User: The target is an SDR family oxidoreductase from Eggerthellaceae.

Target sequence: MAWQMAASSSLVFTRESKPAPWIRSVVNVGSASGHTGSEFPEYAASKGGILSYTKNVANRLAPQGICNSVDPGGVLTELNRPVMDDAAMWERIMQLTPLRRWAEPDEIAEWVYFVGVTNRFMTGQNLLIDGGEAGAAEFVWPED

Starting minibinder: MKITTDRVESELHLIPGPGGEVLLIIRLKDGRVLTVQAPSDGDEPSPDDIEIHEAVAALAERREAEEAAAEAAQ

Backbone model:
């Protein structure tokens, strides 16, 4: 059998053959609105439900699977083009976002891939990726 | 509801409910399965969610190709 060859290089074999930490991964696409309850009540309600639902599914899938959410703020999608092309509105929106920009869809996709594929230990978590929008909302909204 | 794109590798499963619609199922080369889903305000997915799912599918294809190329170079 290969155990004698494996014994002479067993440390290398062990380091190279770690088992996969999970076989199924679920990523829920949430929103900053689910965290803050911002201006679209039906949208906020649907995205808010993801926070606890993610934890429920994570517990159900463990130990063979994981479940997390990626919760973006503003994203530069085609749906948002009319807002992005309105200079006055866009200026006001940028004041609500500490990093002064929205995310590209591709960069949100990178977070989804990391959380869902690369990540081997995080489960049941809600990752807010919003350029600081949710943390800064009270400083901007009440004083304007 | 059925979402069809040229970039979906595996069968699309629509699971209506508060957890959202399954817009993308990716079978990785090592046998692991990634499911990406988002809630729907109505009977249809949001266009924003669709665009994000398409970006994820494209990224996953690129990463699988990169891993295959790296393995072939060993």
């Amino acid at each position: 059998m290969a155990w004698q060859m494996a014994a002479s290089s067993s440390l290398v074999f062990t380091r190279e053959s770690k088992p996969a930490p999970w076989i199924r991964s679920v990523v829920n696409v949430g929103s900053a609105s689910g965290h803050t309850g911002s201006e679209f009540p039906e949208y906020a309600a649907s995205k808010g439900g993801i926070l606890s639902y993610t934890k429920n599914v994570a517990n159900r899938l463990a130990p063979q699977g994981i479940c997390n959410s990626v919760d973006p703020g503003g994203v530069l999608t085609e749906l948002n083009r009319p807002v992005m092309d309105d200079a006055a509105m866009w200026e006001r929106i940028m004041q609500l976002t500490p990093l002064r920009r929205w995310a590209e869809p591709d960069e949100i996709a990178e977070w989804v891939y990391f959380v869902g594929v690369t990540n081997r230990f995080m489960t049941g978590q809600n990752l807010l990726i919003d350029g600081g929008e949710a943390g800064a909302a009270e400083f901007v909204w009440p004083e304007d | 509801m059925k979402i069809t794109t040229d970039r979906v590798e595996s069968e699309l499963h629509l699971i209506p409910g508060p957890g959202g619609e399954v817009l993308l199922i990716i079978r990785l080369k090592d046998g692991r399965v990634l499911t990406v889903q988002a809630p729907s305000d109505g009977d249809e997915p949001s266009p924003d969610d669709i665009e994000i799912h398409e970006a994820v599918a494209a990224l996953a294809e690129r990463r699988e190709a990169e891993e295959a190329a790296a393995e072939a170079a060993q």

Reply: All structures here, and all verdicts on whether binding rises, falls or holds, are computed rather than measured.

User: Should tryptophan in place of the binder's Ile52, valine in place of Ala55 and serine in place of Ala60 go into the affinity-maturation round?

Reply: No; they are predicted to undermine binding badly. The original residues, on the binder's helix, rest against the target's Ile108, Pro105 and Tyr113, respectively. The candidate has no reliable pose, so crowding by the larger side chains is only a guess.

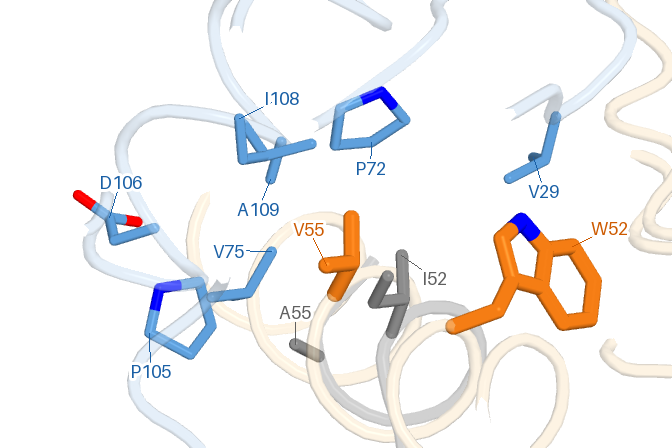
Tryptophan 52 and valine 55 near the target's Ile108 and Pro105, with old side chains gray, new ones orange and target residues blue. Throughout, dashed lines are the polar contacts of just the one model drawn; the text goes by what most predictions agree on, which may be fewer bonds.

User: Where does a candidate with aspartate in place of Gly19, asparagine in place of Asp49 and tryptophan in place of Glu51 land relative to the running best?

Reply: Below it, in the predictions. On the helix, Asn49 loses the salt bridge to the target's Lys47. Trp51 reaches the target's Val75 and Ile108 but gives up a hydrogen bond to its Glu78 backbone, which the added greasy contact may not repay. Loop position 19 stays off the target.

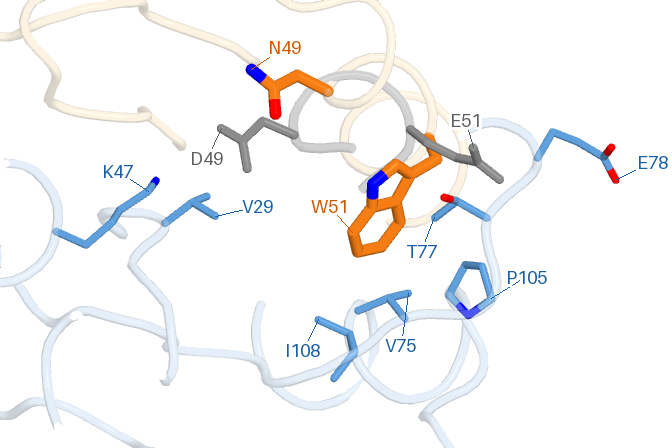
Tryptophan 51 and asparagine 49 with the target's Lys47, Val75, Glu78 and Ile108.

User: Is the interaction likely to be reinforced by leucine in place of Pro39, aspartate in place of Glu51 and alanine in place of Glu67?

Reply: No, it is predicted to be greatly undermined. The pose moves, and strand position 39 leaves the target's Ser46 and Ile50 for Ser8. Asp51, perhaps too short, misses the target's Glu78 backbone. The binder's Glu67 only grazed the target to begin with.

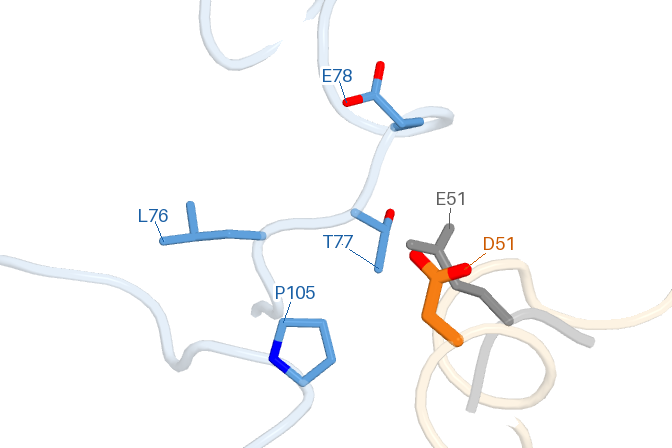
Aspartate 51 beside the target's Thr77, Glu78 and Pro105.

User: Should lysine in place of Leu28, arginine in place of Pro39 and glutamate in place of Pro47 go forward?

Reply: Yes; they are predicted to boost binding, and this candidate becomes the running best. Positions 28 and 47 still touch the target's Val117 and Leu79. Arg39 trades proline's packing for a backbone hydrogen bond with the target's Lys47. That may help, though no substitution is tested alone.

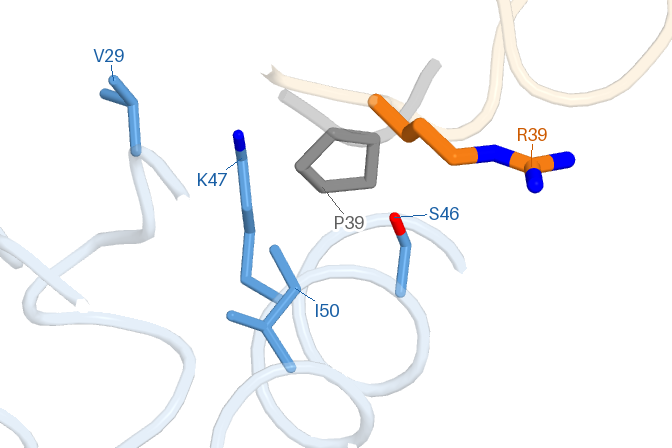
Arginine 39 near the target's Ser46, Lys47 and Ile50.

User: Where does glutamine in place of Arg27, with phenylalanine in place of Val33 and methionine in place of Glu51, land?

Reply: Far below the running best, as modelled. Val33 pairs its backbone with the target's Ile23 and Ser25; in a shifted pose, Phe33 lies against the target's Leu11 instead. Gln27 loses contact with the target's Trp3, and Met51 lacks glutamate's hydrogen bond. Disrupted strand pairing is a plausible cause.

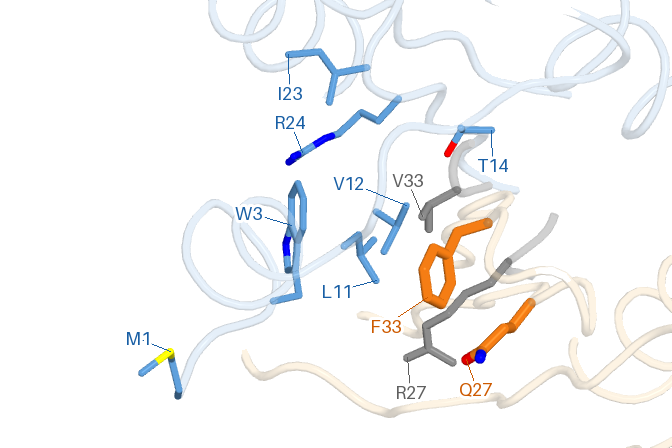
Phenylalanine 33 and glutamine 27 with the target's Trp3, Leu11 and Ile23.

User: Are leucine in place of Gln37, tyrosine in place of Glu47 and alanine in place of Val56 likely to reinforce the interaction?

Reply: No, the predicted loss is large, and no trustworthy pose emerges. Gln37, on the binder's pairing strand, hydrogen-bonds to the target's Asn28, which a leucine side chain cannot do. Alanine offers less than Val56 to the target's Ala109 and Val112, and Glu47 had lain against its Leu79. Any of these could matter.

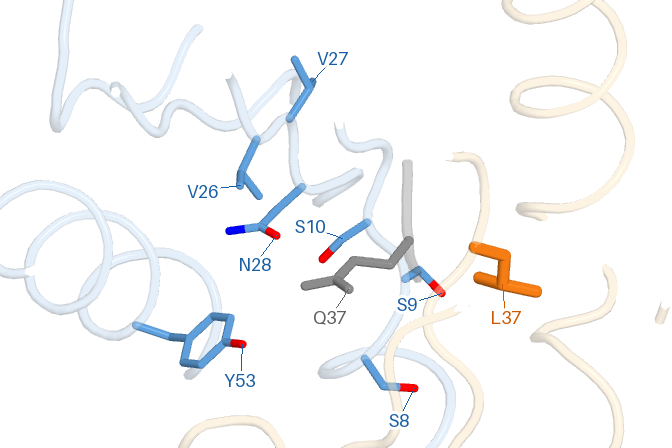
Leucine 37 near the target's Val26, Val27 and Asn28.

User: Should phenylalanine in place of Gln37, valine in place of Asp48 and arginine in place of Leu59 go into the round?

Reply: No; predicted binding falls steeply, with no dependable pose. Hydrophobic side chains replace the hydrogen-bonding partners of the target's Asn28 and Thr77. Arginine also brings a charge to where Leu59 nestles among the target's Ala109, Glu110 and Tyr113.

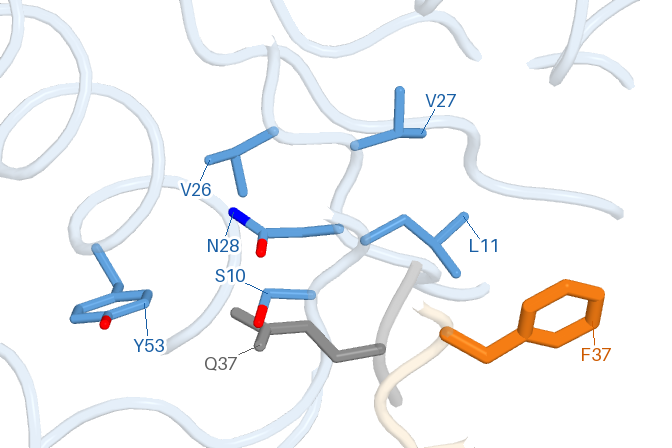
Phenylalanine 37 near the target's Val26, Asn28 and Tyr53.

User: Where does a candidate with isoleucine in place of Ser10, valine in place of Thr35 and threonine in place of Asp48 land?

Reply: Above the running best in the predictions, so it takes over. Val35 keeps the backbone pairing with the target's Ser25 and Val27, and valine suits a strand. Thr48 leaves the target's Thr77 and Leu79 for Val75, while the binder's Ile52 gains the target's Val29. Ile10 makes no lasting contact. Better hydrophobic seating of the helix may explain the gain.

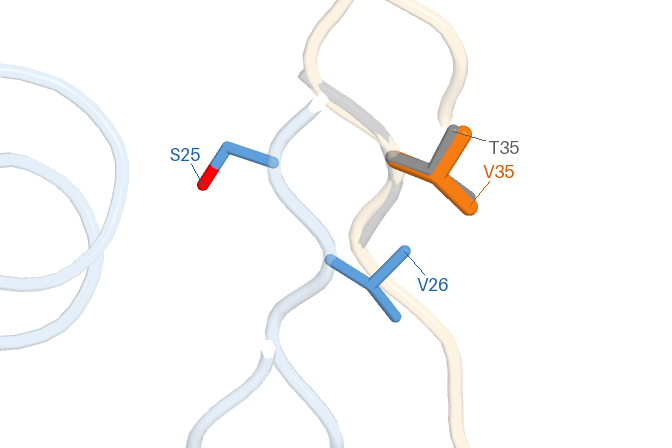
Valine 35 beside the target's Ser25 and Val26.

User: Is the interaction likely to be reinforced by isoleucine in place of Val33, aspartate in place of Glu47 and phenylalanine in place of Arg62?

Reply: No, it is expected to be much weaker, and the pose is uncertain. Val33 pairs with the target's strand, Glu47 touches the target's Leu79, and Arg62 just brushes its Glu110. These contacts don't explain so large a drop.

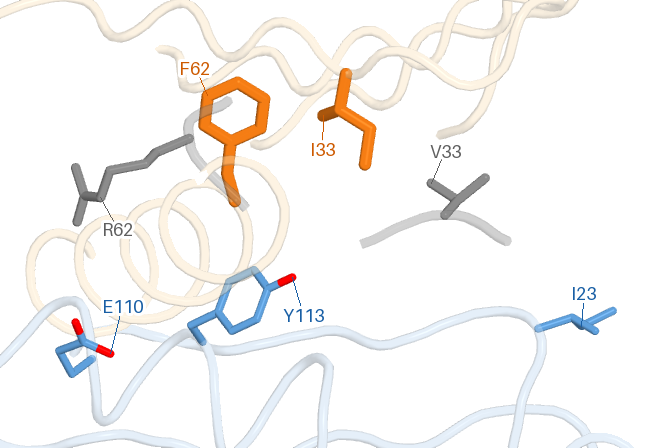
Isoleucine 33 and phenylalanine 62, laid onto the earlier pose, near the target's Ile23, Glu110 and Tyr113.

User: Should glutamate in place of Lys28, tyrosine in place of Arg32 and tyrosine in place of Glu51 go forward?

Reply: No; they are predicted to undermine binding severely. Glu28 touches the target's Val117, and Tyr32 adds backbone bonds to its Trp22, Arg24 and Ser25. But the binder shifts, its Val33 and Arg39 lose backbone bonds, and Tyr51 keeps only the target's Thr77, losing Glu78 and Pro105. The new pairing apparently cannot compensate.

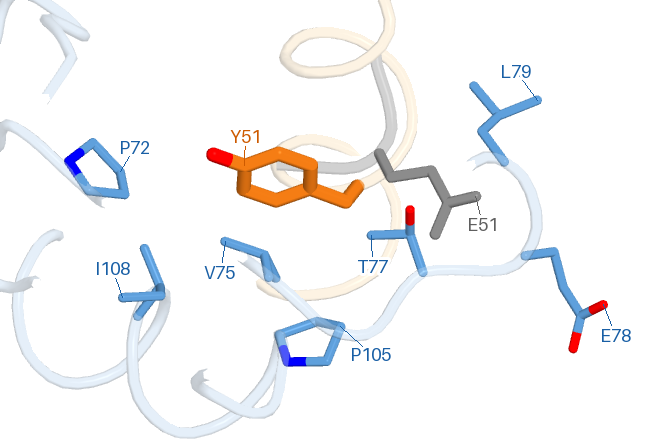
Tyrosine 51 with the target's Thr77, Glu78 and Pro105.

User: Where does leucine in place of Gln37, with methionine in place of Ile52 and tyrosine in place of Ala60, land?

Reply: Far below the running best, by prediction. Leu37 keeps its backbone pairing but loses the target's Asn28. Met52 retains the target's Ile108 but not Val29. Tyr60 gains the target's Tyr113 and Val117, yet the binder's Thr48 and Glu51 lose packing, suggesting a less well seated helix.

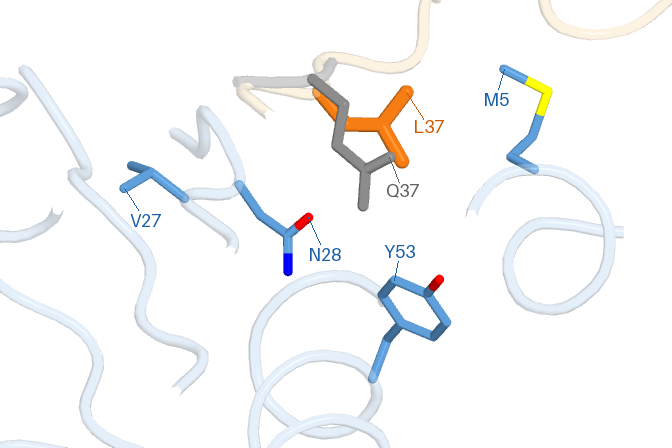
Leucine 37 near the target's Val27 and Asn28, with the old binder laid onto the new pose.

User: Are histidine in place of Gln37, tyrosine in place of Leu59 and lysine in place of Arg62 likely to reinforce the interaction?

Reply: No, predicted binding is left about as is, and the running best stays. His37 keeps the backbone pairing without bonding to the target's Asn28, so that bond looks dispensable; staying polar may matter more. Tyr59 still meets the target's Glu110 and Tyr113, though not Ala109, and Lys62 gives up only a marginal contact.

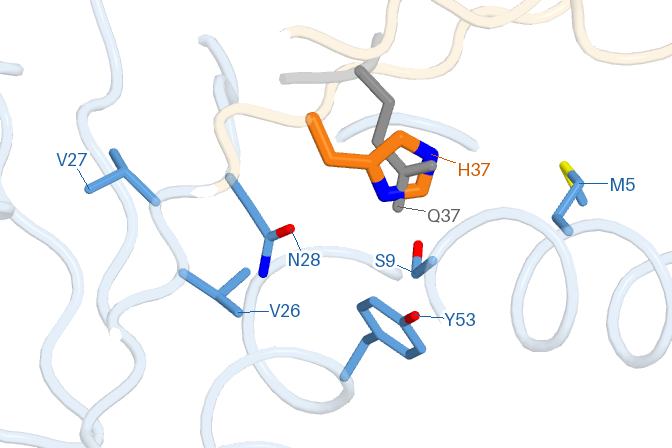
Histidine 37 near the target's Val27, Asn28 and Tyr53.

User: Should asparagine in place of Asp41, valine in place of Glu47 and aspartate in place of Glu51 go into the round?

Reply: No; computed binding drops sharply, without a credible pose. The original residues touch the target's Glu42 and Tyr43 from a loop, and its Leu79 and Glu78 from the helix. Shortening position 51 may again cost its hydrogen bond, but blame cannot be assigned.

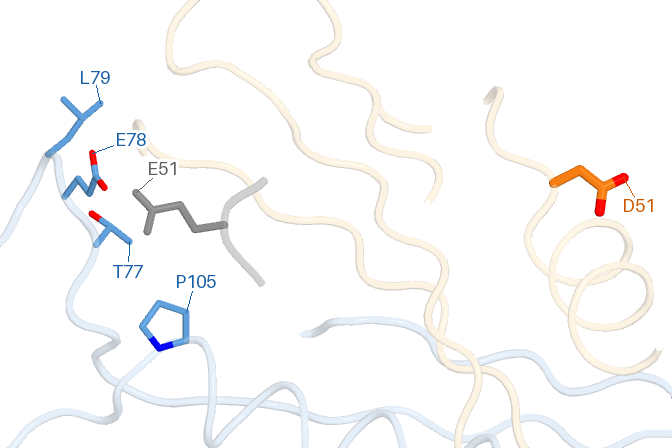
Aspartate 51, laid onto the earlier pose, beside the target's Thr77, Glu78 and Pro105.

User: Where does a candidate with glutamine in place of Gly31, aspartate in place of Ala38 and valine in place of Arg62 land?

Reply: Far below the running best in the modelling, with no settled pose. The original residues scarcely touch the target. Strand residue Ala38 lies by the target's Val29 and Lys47, where a larger, charged side chain might not fit, and Gly31 may permit a backbone shape that glutamine resists.

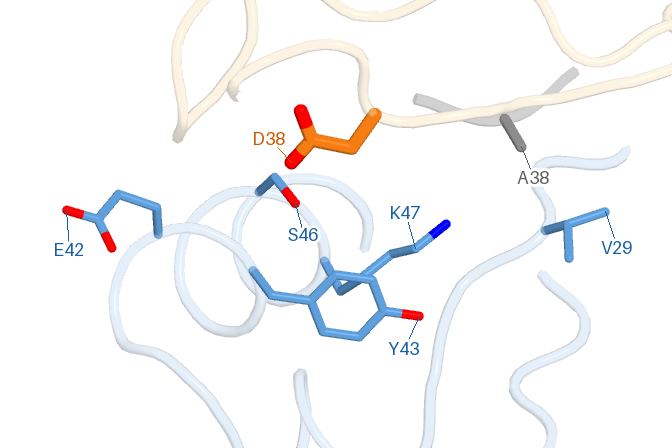
Aspartate 38, laid onto the earlier pose, near the target's Val29, Tyr43 and Lys47.

User: Is the interaction likely to be reinforced by glutamate in place of His13, threonine in place of Arg39 and methionine in place of His53?

Reply: No, it is predicted to be undermined. Thr39 keeps the backbone bond to the target's Lys47, Met53 still meets its Val29, and position 13 stays off the interface. The binder's Glu51 and Ile52 lose some packing while other residues gain some, so the contacts give no clear explanation.

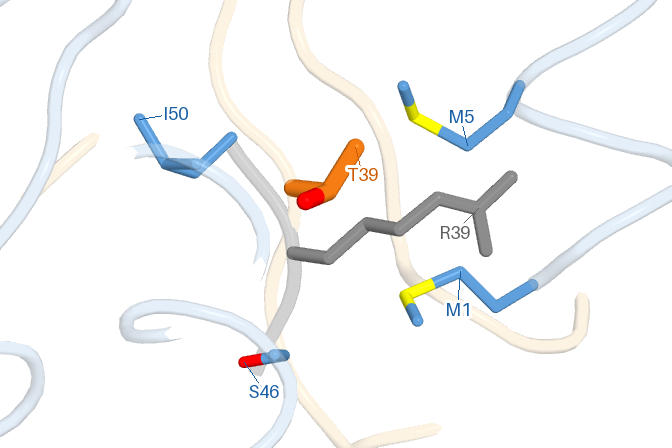
Threonine 39 near the target's Ser46 and Ile50.

User: Should methionine in place of Arg32, glutamine in place of Asp41 and asparagine in place of Asp49 go forward?

Reply: Optional; predicted binding is about unchanged, and the running best stays. In a shifted pose, Met32 swaps the target's Trp22 for Val117, and Gln41 keeps its Tyr43. Asn49 loses the salt bridge to the target's Lys47, which suggests that pairing is not essential.

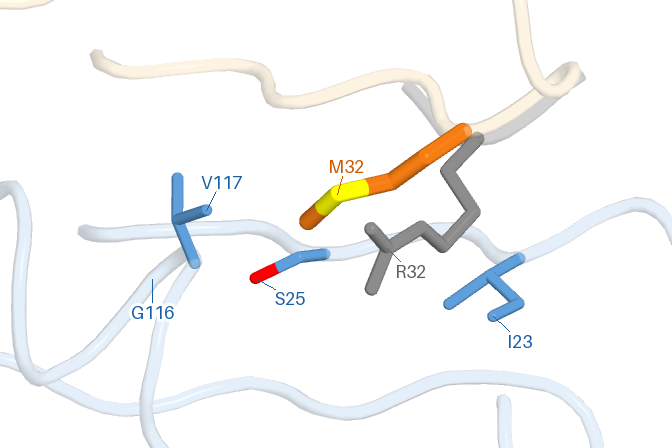
Methionine 32 near the target's Ser25, Gly116 and Val117, with the old binder laid onto the new pose.

User: Which design comes out best, and what does this target want?

Reply: The eighth candidate, which carries Ile10, Lys28, Val35, Arg39, Glu47 and Thr48. It is predicted to bind far better than the starting design, with a confident interface.

Its sequence: MKITTDRVEIELHLIPGPGGEVLLIIRKKDGRVLVVQARSDGDEPSETDIEIHEAVAALAERREAEEAAAEAAQ

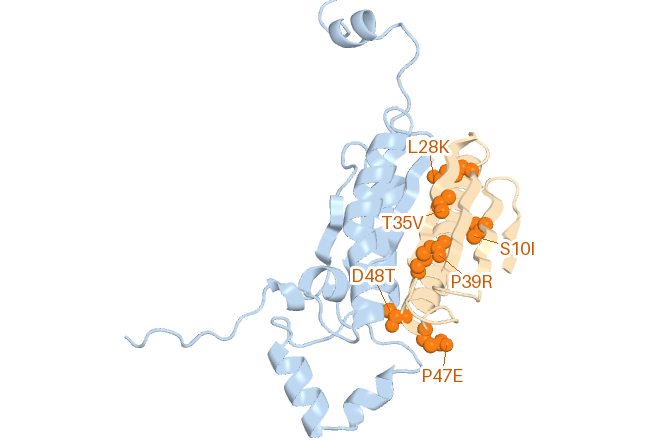
The final complex, target pale blue and binder pale orange, with side chains that differ from the start as orange spheres.

The predictions favor a binder strand whose Val33, Val35 and Gln37 pair with the target's backbone from Ile23 to Val29, with Arg39 adding a backbone bond to the target's Lys47. Position 37 seems to suit a polar side chain, glutamine or histidine.

On the helix, they favor compact hydrophobic residues at binder positions 52, 55 and 56, against the target's Val29, Pro105, Ile108, Ala109 and Val112, and leucine or possibly tyrosine at 59, against its Tyr113. Every candidate replacing the binder's Glu51, which hydrogen-bonds to the target's Glu78 backbone, fares worse.

Since substitutions always come in groups, the cautions are inferences: the predictions argue against hydrophobic residues at binder position 37, larger ones at 33, 38 or 52, and replacing Glu47 or Glu51.